Substitutions in a minibinder against a cell division protein

The target is a cell division protein with the sequence: MSVVEQYARAHIVTDTDVLIQEDRDAIPVVLRYDPDLDPRAVRFGLPGAHEWTCDRSLLEQGLRAPTGSGEVRVWPCGRVQAVVEFHSAQGVSVVQFESKALLRFLRRTYIAAAEPVRR

The starting binder, 64 residues long, has the sequence: SAELYEIFYQLVRMFVKGITDEEMARVRAMSTDELIAYLEEQAKKFPGNRRTLEFMAKVLRQEQ

Backbone model:
């Protein structure tokens, strides 16, 4: 089965942010799915080697309605954006994604999970 | 939009620990300005959810 890796541009919400949508303030987030490690999990890689893992179903449900488990919460914010909260001992990172990017990633994970085992 | 407000009501129930059905009904009856003030006040009471609650208030201001 193939590993899926997708870069998505995202915006970290801060106490002083005025315009969340500006491209120059975007950060790269790496979305990873490795079905050989865990076919039910997806990973978010933020800059500085910060990584969170959640069930793929949590991300999928959270794009429709607020859903959270453990250190990750997901909720839709309007028609075209979604918010992912990453919780840690240091606090909460609130990160805004385009919903289409997350949906595209999810589609790719299902395609990859359906592929025959490579020999 | 009405879809955004419904999401925000669900978030209030999730982030405002111990909220009663009576208080939730009052929240649903709030104007946009009242809801903004409510979210900002709850952000002070729940520091673990402060950034999310303040962000929700900012989103509502942009919708005005």

All structures and binding outcomes here are computer predictions, not measurements.

The first step, R51H in helix 4 of the binder, gives a poorer predicted binder than the starting design, which remains the incumbent, the best design so far. R51 forms a salt bridge with target D15 and rests against target V94. Histidine is shorter and mostly uncharged, so it may keep neither contact, but the variant cannot be placed reliably on the target.

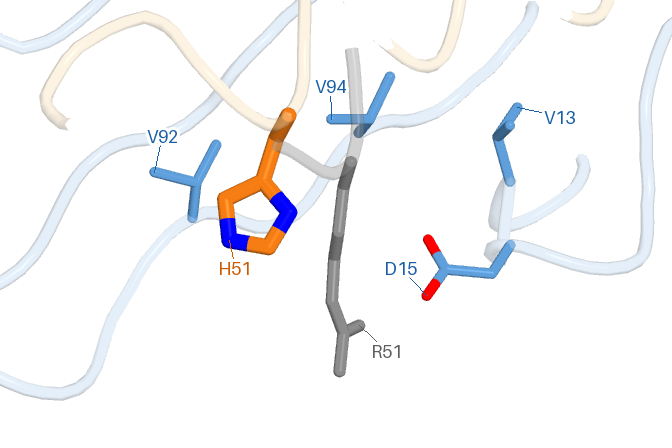
R51H near target V13, D15, V92 and V94, with the old side chain in gray, the new one in orange and the target's residues in blue. The close-ups each come from a single predicted structure, whose polar contacts are dashed; only those that persist from model to model count as bonds in the text.

L11F, in helix 1, also makes a poorer predicted binder and is set aside. Binder L11 lies against target P66 and W75. Phenylalanine keeps the nonpolar character, yet the predicted arrangement of the complex becomes uncertain. Its broad, rigid ring may not fit the space that leucine occupies.

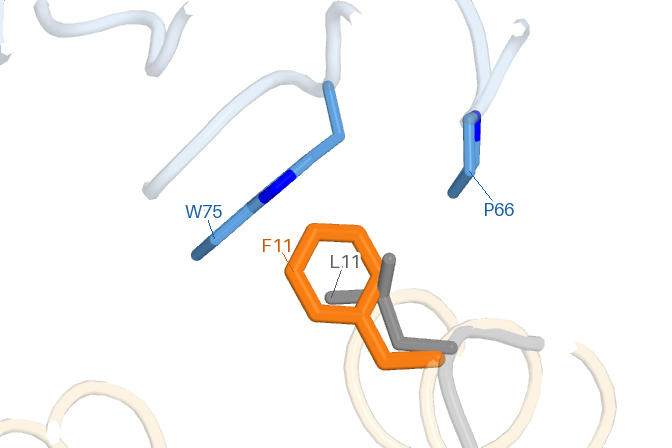
L11F laid onto the incumbent's pose, beside target P66 and W75.

With M14E, the design is a poorer predicted binder than the incumbent. Binder M14, in helix 1, touches the ring of target P66, while the glutamate variant has no dependable placement. A likely cost is bringing a charged group, which prefers water, up to a nonpolar surface.

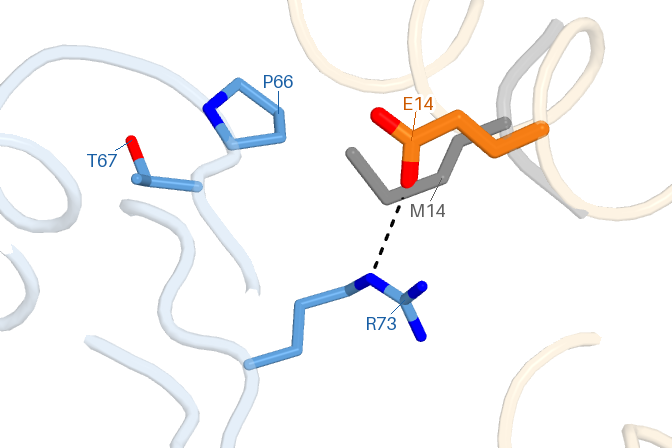
M14E with target P66, T67 and R73.

M14D likewise yields a poorer predicted binder, so methionine stays. Aspartate has the charge of glutamate and even less hydrocarbon to lay against target P66, and again the binding mode is unresolved. Together the two substitutions suggest that nearby target R73 does not make this a good site for an acid.

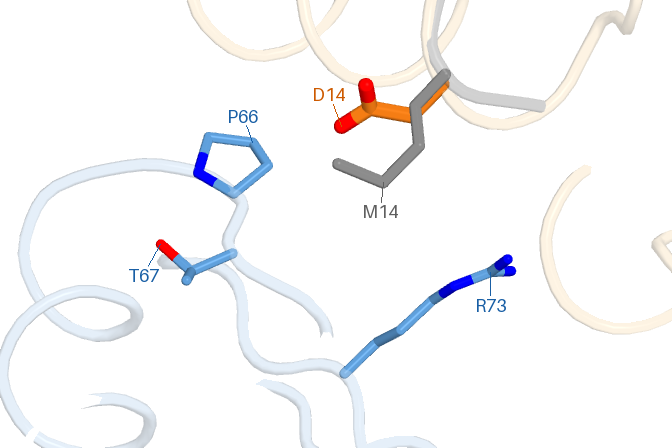
M14D superimposed on the incumbent's pose, with target P66, T67 and R73.

The next step, R51G, produces a poorer predicted binder and is dropped. Glycine removes the side chain that reaches target D15 and V94, and its flexible backbone tends to destabilize helices. Either effect could matter, and the predicted complex is too uncertain to separate them.

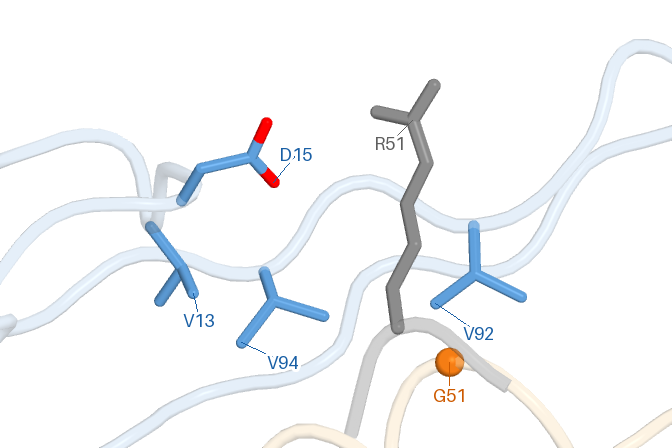
R51G with target V13, D15, V92 and V94.

R51L gives a much better predicted binder and becomes the incumbent. Leucine gives up the salt bridge to target D15, keeps the contact with V94 and adds contacts with V13 and T14. Elsewhere, binder K58 gains a hydrogen bond to the backbone of target T14. In this sequence context, a nonpolar side chain that favors helices seems to help seat helix 4 against the target's loop and strand.

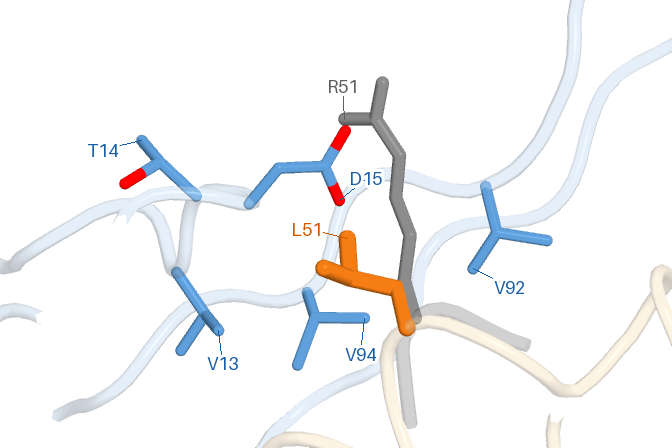
R51L among target V13, T14, D15, V92 and V94.

Made on the R51L incumbent, T52N is a much poorer predicted binder. Binder T52 sits against target W75 and E85 and forms a hydrogen bond to E85. Asparagine can also form hydrogen bonds, but it has a different reach and lacks the methyl group. With no trustworthy structure for the variant, a mismatch in shape is only an inference.

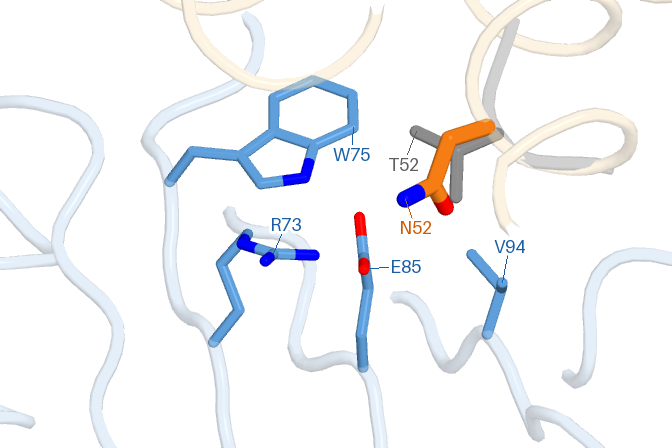
T52N laid onto the incumbent's pose, with target R73, W75, E85 and V94.

T52V also results in a much poorer predicted binder, and threonine is retained. Valine has almost the same shape, with a methyl in place of the hydroxyl, so it cannot supply that group's hydrogen bond to target E85. Although the variant's contacts cannot be read with confidence, the comparison suggests that the hydroxyl matters.

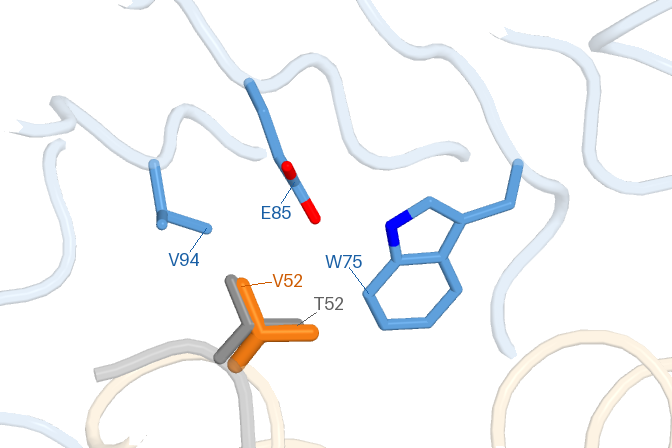
T52V with target W75, E85 and V94.

R50K leaves predicted binding about the same, and the incumbent stands. Binder R50 forms a salt bridge with target D15, whereas lysine makes no lasting contact. Binder K58 also loses its hydrogen bond to target T14, while binder E54 no longer sits near the like charge of D15. The lost attractions and the relieved repulsion may offset each other.

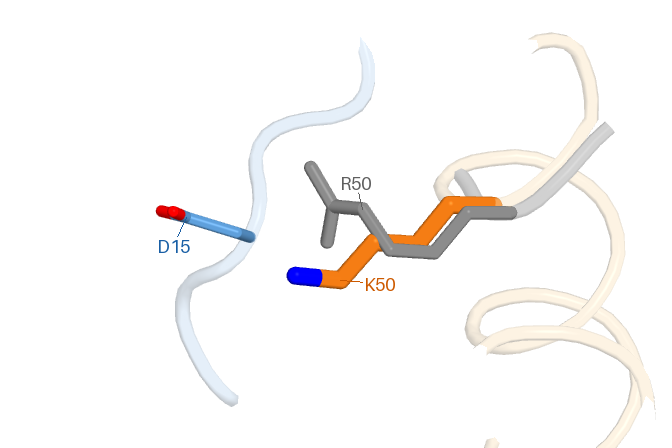
R50K beside target D15.

In helix 1, Q10L makes a much poorer predicted binder and is not kept. Binder Q10 leans on target P66. Leucine might seem a natural partner for a proline ring, but the variant finds no well-defined position on the target. The contact with P66 does not explain so large a loss.

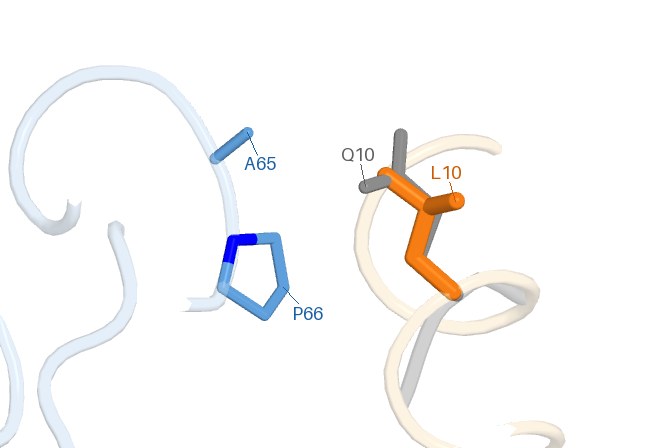
Q10L with target A65 and P66.

I7T produces a better predicted binder and is carried forward with R51L. Binder I7 touches target P66 and P76, and threonine keeps both contacts while also meeting W75. Both side chains branch at the beta carbon, so the smaller threonine may let helix 1 settle closer while preserving a similar fit. No hydrogen bond from its hydroxyl to the target is seen.

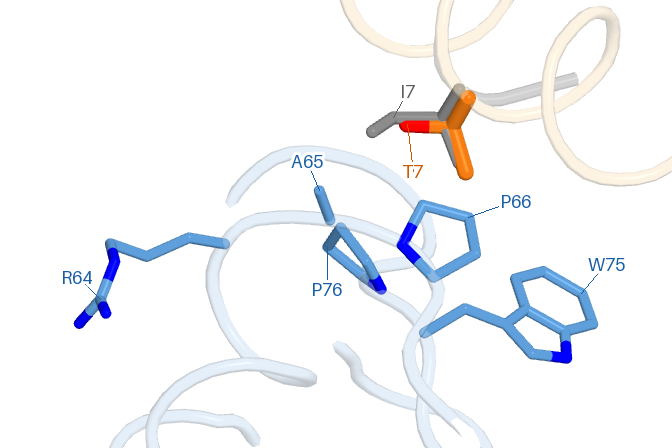
I7T with target R64, A65, P66, W75 and P76.

With F15I, the design is a much better predicted binder, and the incumbent now carries I7T/F15I/R51L. The old and new side chains both lie against target R73. The differences appear elsewhere: N49, in a binder loop, gains a hydrogen bond to R73, and binder L51 loses contact with target V13. Removing the rigid aromatic ring may give R73 room to adopt a more favorable position.

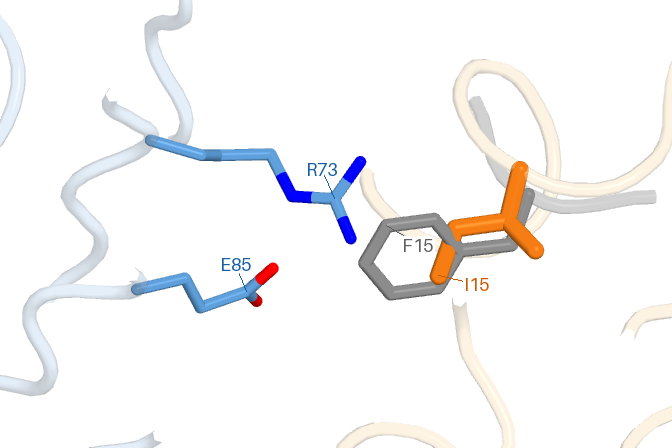
F15I with target R73 and E85.

T52M turns this incumbent into a much poorer predicted binder and is discarded. Methionine still touches target W75 and E85, but the hydrogen bond to E85 is gone, and binder I15 loses contact with target R73. Taken with the asparagine and valine variants, this suggests that position 52 needs a compact side chain with a well-placed hydroxyl.

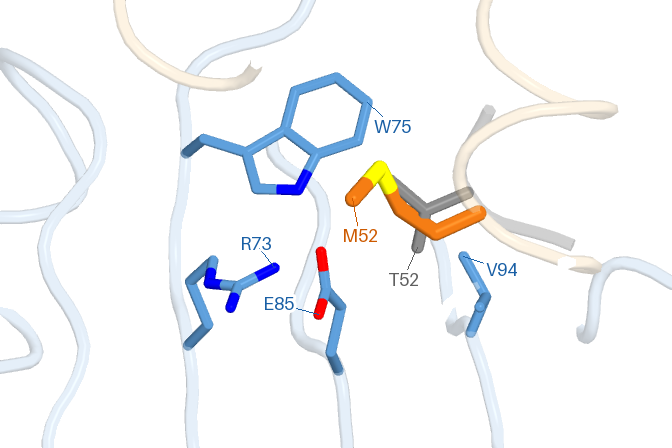
T52M among target R73, W75, E85 and V94.

The substitution K58N gives a much poorer predicted binder, so lysine stays. In the incumbent, K58 forms a hydrogen bond to the backbone of target T16. Asparagine makes no persistent contact, probably because it is too short, and it also removes a positive charge beside an acidic target loop. Binder E54 is no longer close to target D15, but any relief appears insufficient to compensate.

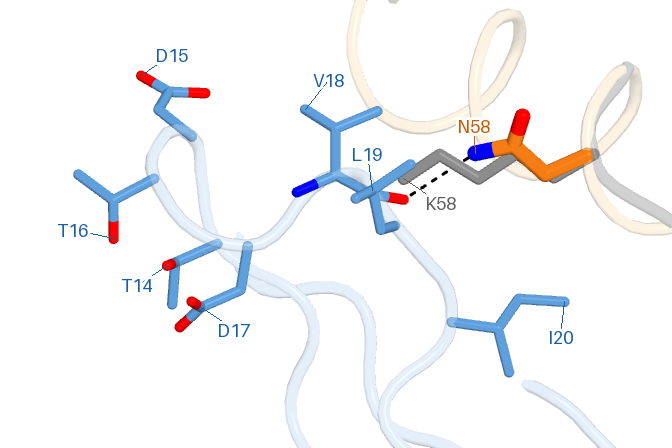
K58N beside the target stretch from T14 to I20.

I15M is a comparable predicted binder, and the incumbent keeps isoleucine. Methionine rests against target R73 just as isoleucine does. Binder position 15 therefore seems to accept either a branched or a flexible nonpolar side chain, which supports the idea that the earlier gain comes from removing the phenyl ring.

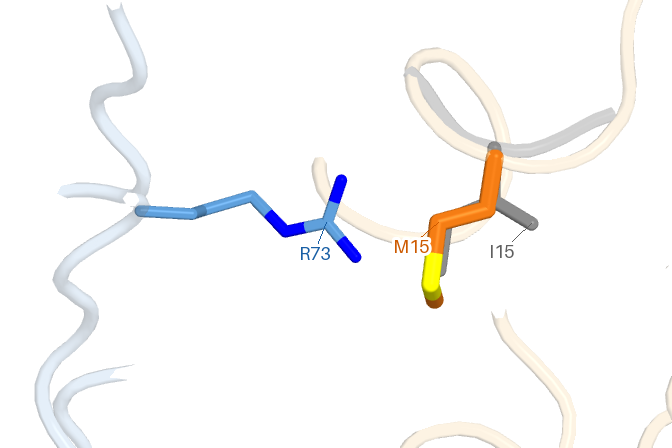
I15M beside target R73.

F55D, in helix 4, yields a much poorer predicted binder and is rejected. Binder F55 covers a hydrophobic patch formed by target V13, L19 and W75. The aspartate variant cannot be positioned with any certainty. It presumably leaves that patch unfilled and puts a charge where shedding water is costly.

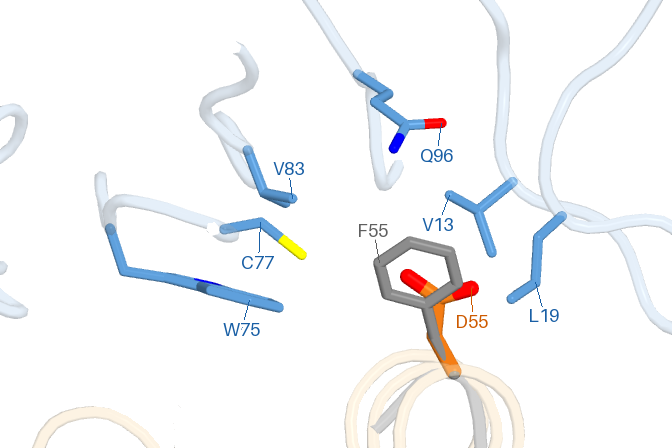
F55D superimposed on the incumbent's pose, with target V13, L19, W75, C77, V83 and Q96.

After Q62W, predicted binding is essentially unchanged, and glutamine is retained. Both residues touch target L19 from the end of binder helix 4. The much larger tryptophan finds no additional partner, which suggests that extra nonpolar surface has little to offer here.

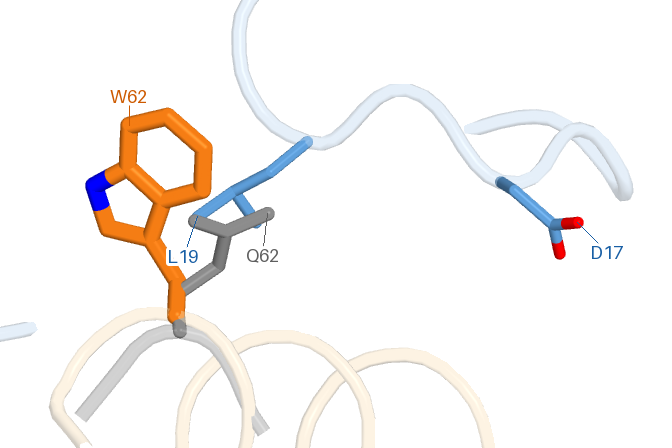
Q62W with target D17 and L19.

L51R, which restores the starting residue, gives a predicted binder on a par with the incumbent, so leucine remains. Arginine trades the contact with target V94 for a salt bridge to D15. The large advantage of leucine seen earlier thus depends on context. With T7 and I15 present, L51 no longer reaches target V13, and a better seated helix 1 may make the choice between the two residues less important.

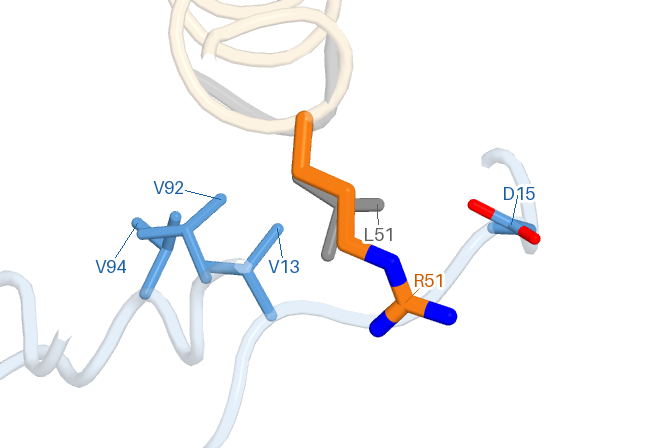
L51R with target V13, D15, V92 and V94.

F8R makes a much poorer predicted binder and leaves the incumbent in place. Binder F8 lies against target W75. Arginine can stack on tryptophan in other settings, but here it holds no stable contact, and binder L4 also loses touch with target C77. The substitution appears to loosen this end of helix 1.

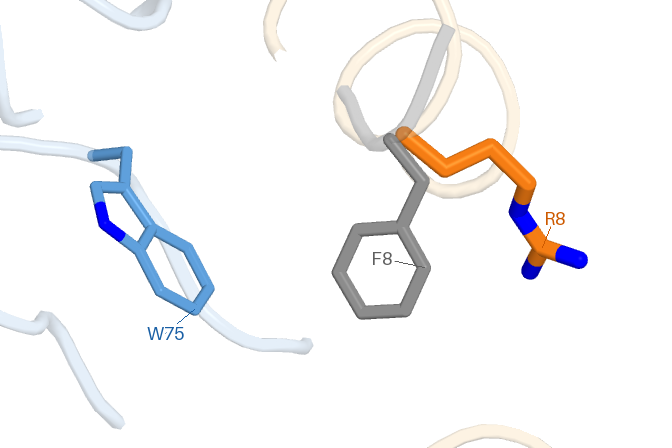
F8R beside target W75.

The best design overall carries I7T/F15I/R51L. It is a much better predicted binder than the starting design, and its interface is modelled with confidence.

Its sequence is: SAELYETFYQLVRMIVKGITDEEMARVRAMSTDELIAYLEEQAKKFPGNRLTLEFMAKVLRQEQ

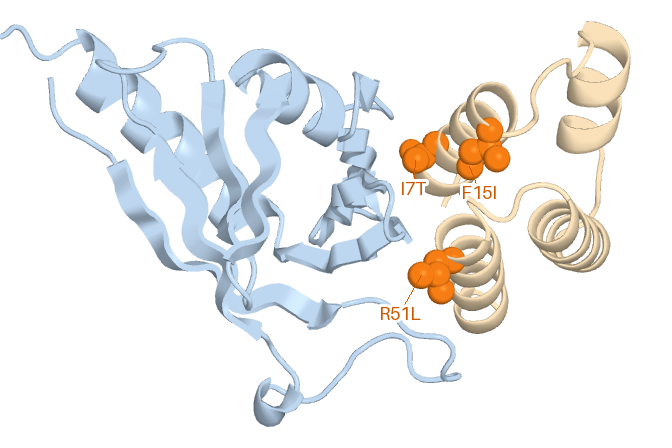
The whole final complex, with the target in pale blue, the binder in pale orange and the side chains of I7T/F15I/R51L as orange spheres.

For this target, the predictions favor a binder that covers the nonpolar surface around W75 and P66. Binder F8, L11 and F55 meet W75, with F55 extending to target V13 and L19, while L11 and M14 meet P66. Aromatic residues suit binder positions 8 and 55, leucine suits 11 and methionine suits 14. More bulk is not always preferred: threonine does better than isoleucine at 7, and isoleucine or methionine is favored over phenylalanine at 15, beside target R73. Glutamine is favored over leucine at 10, for reasons the contacts leave open.

The predictions also favor two specific polar contacts from helix 4, the hydroxyl of T52 with target E85 and the long, positive side chain of K58 with the backbone of the target's acidic loop. At binder position 51, leucine does well in both backgrounds tested, while arginine matches it in the design carrying T7 and I15. Positions 50 and 62 each tolerate the one alternative tried.

The changes to avoid, as far as predicted binding goes, are arginine at binder position 8, acids at 14 or 55, phenylalanine at 11, histidine or glycine at 51, a short neutral residue at 58, and replacements that remove the hydroxyl at 52.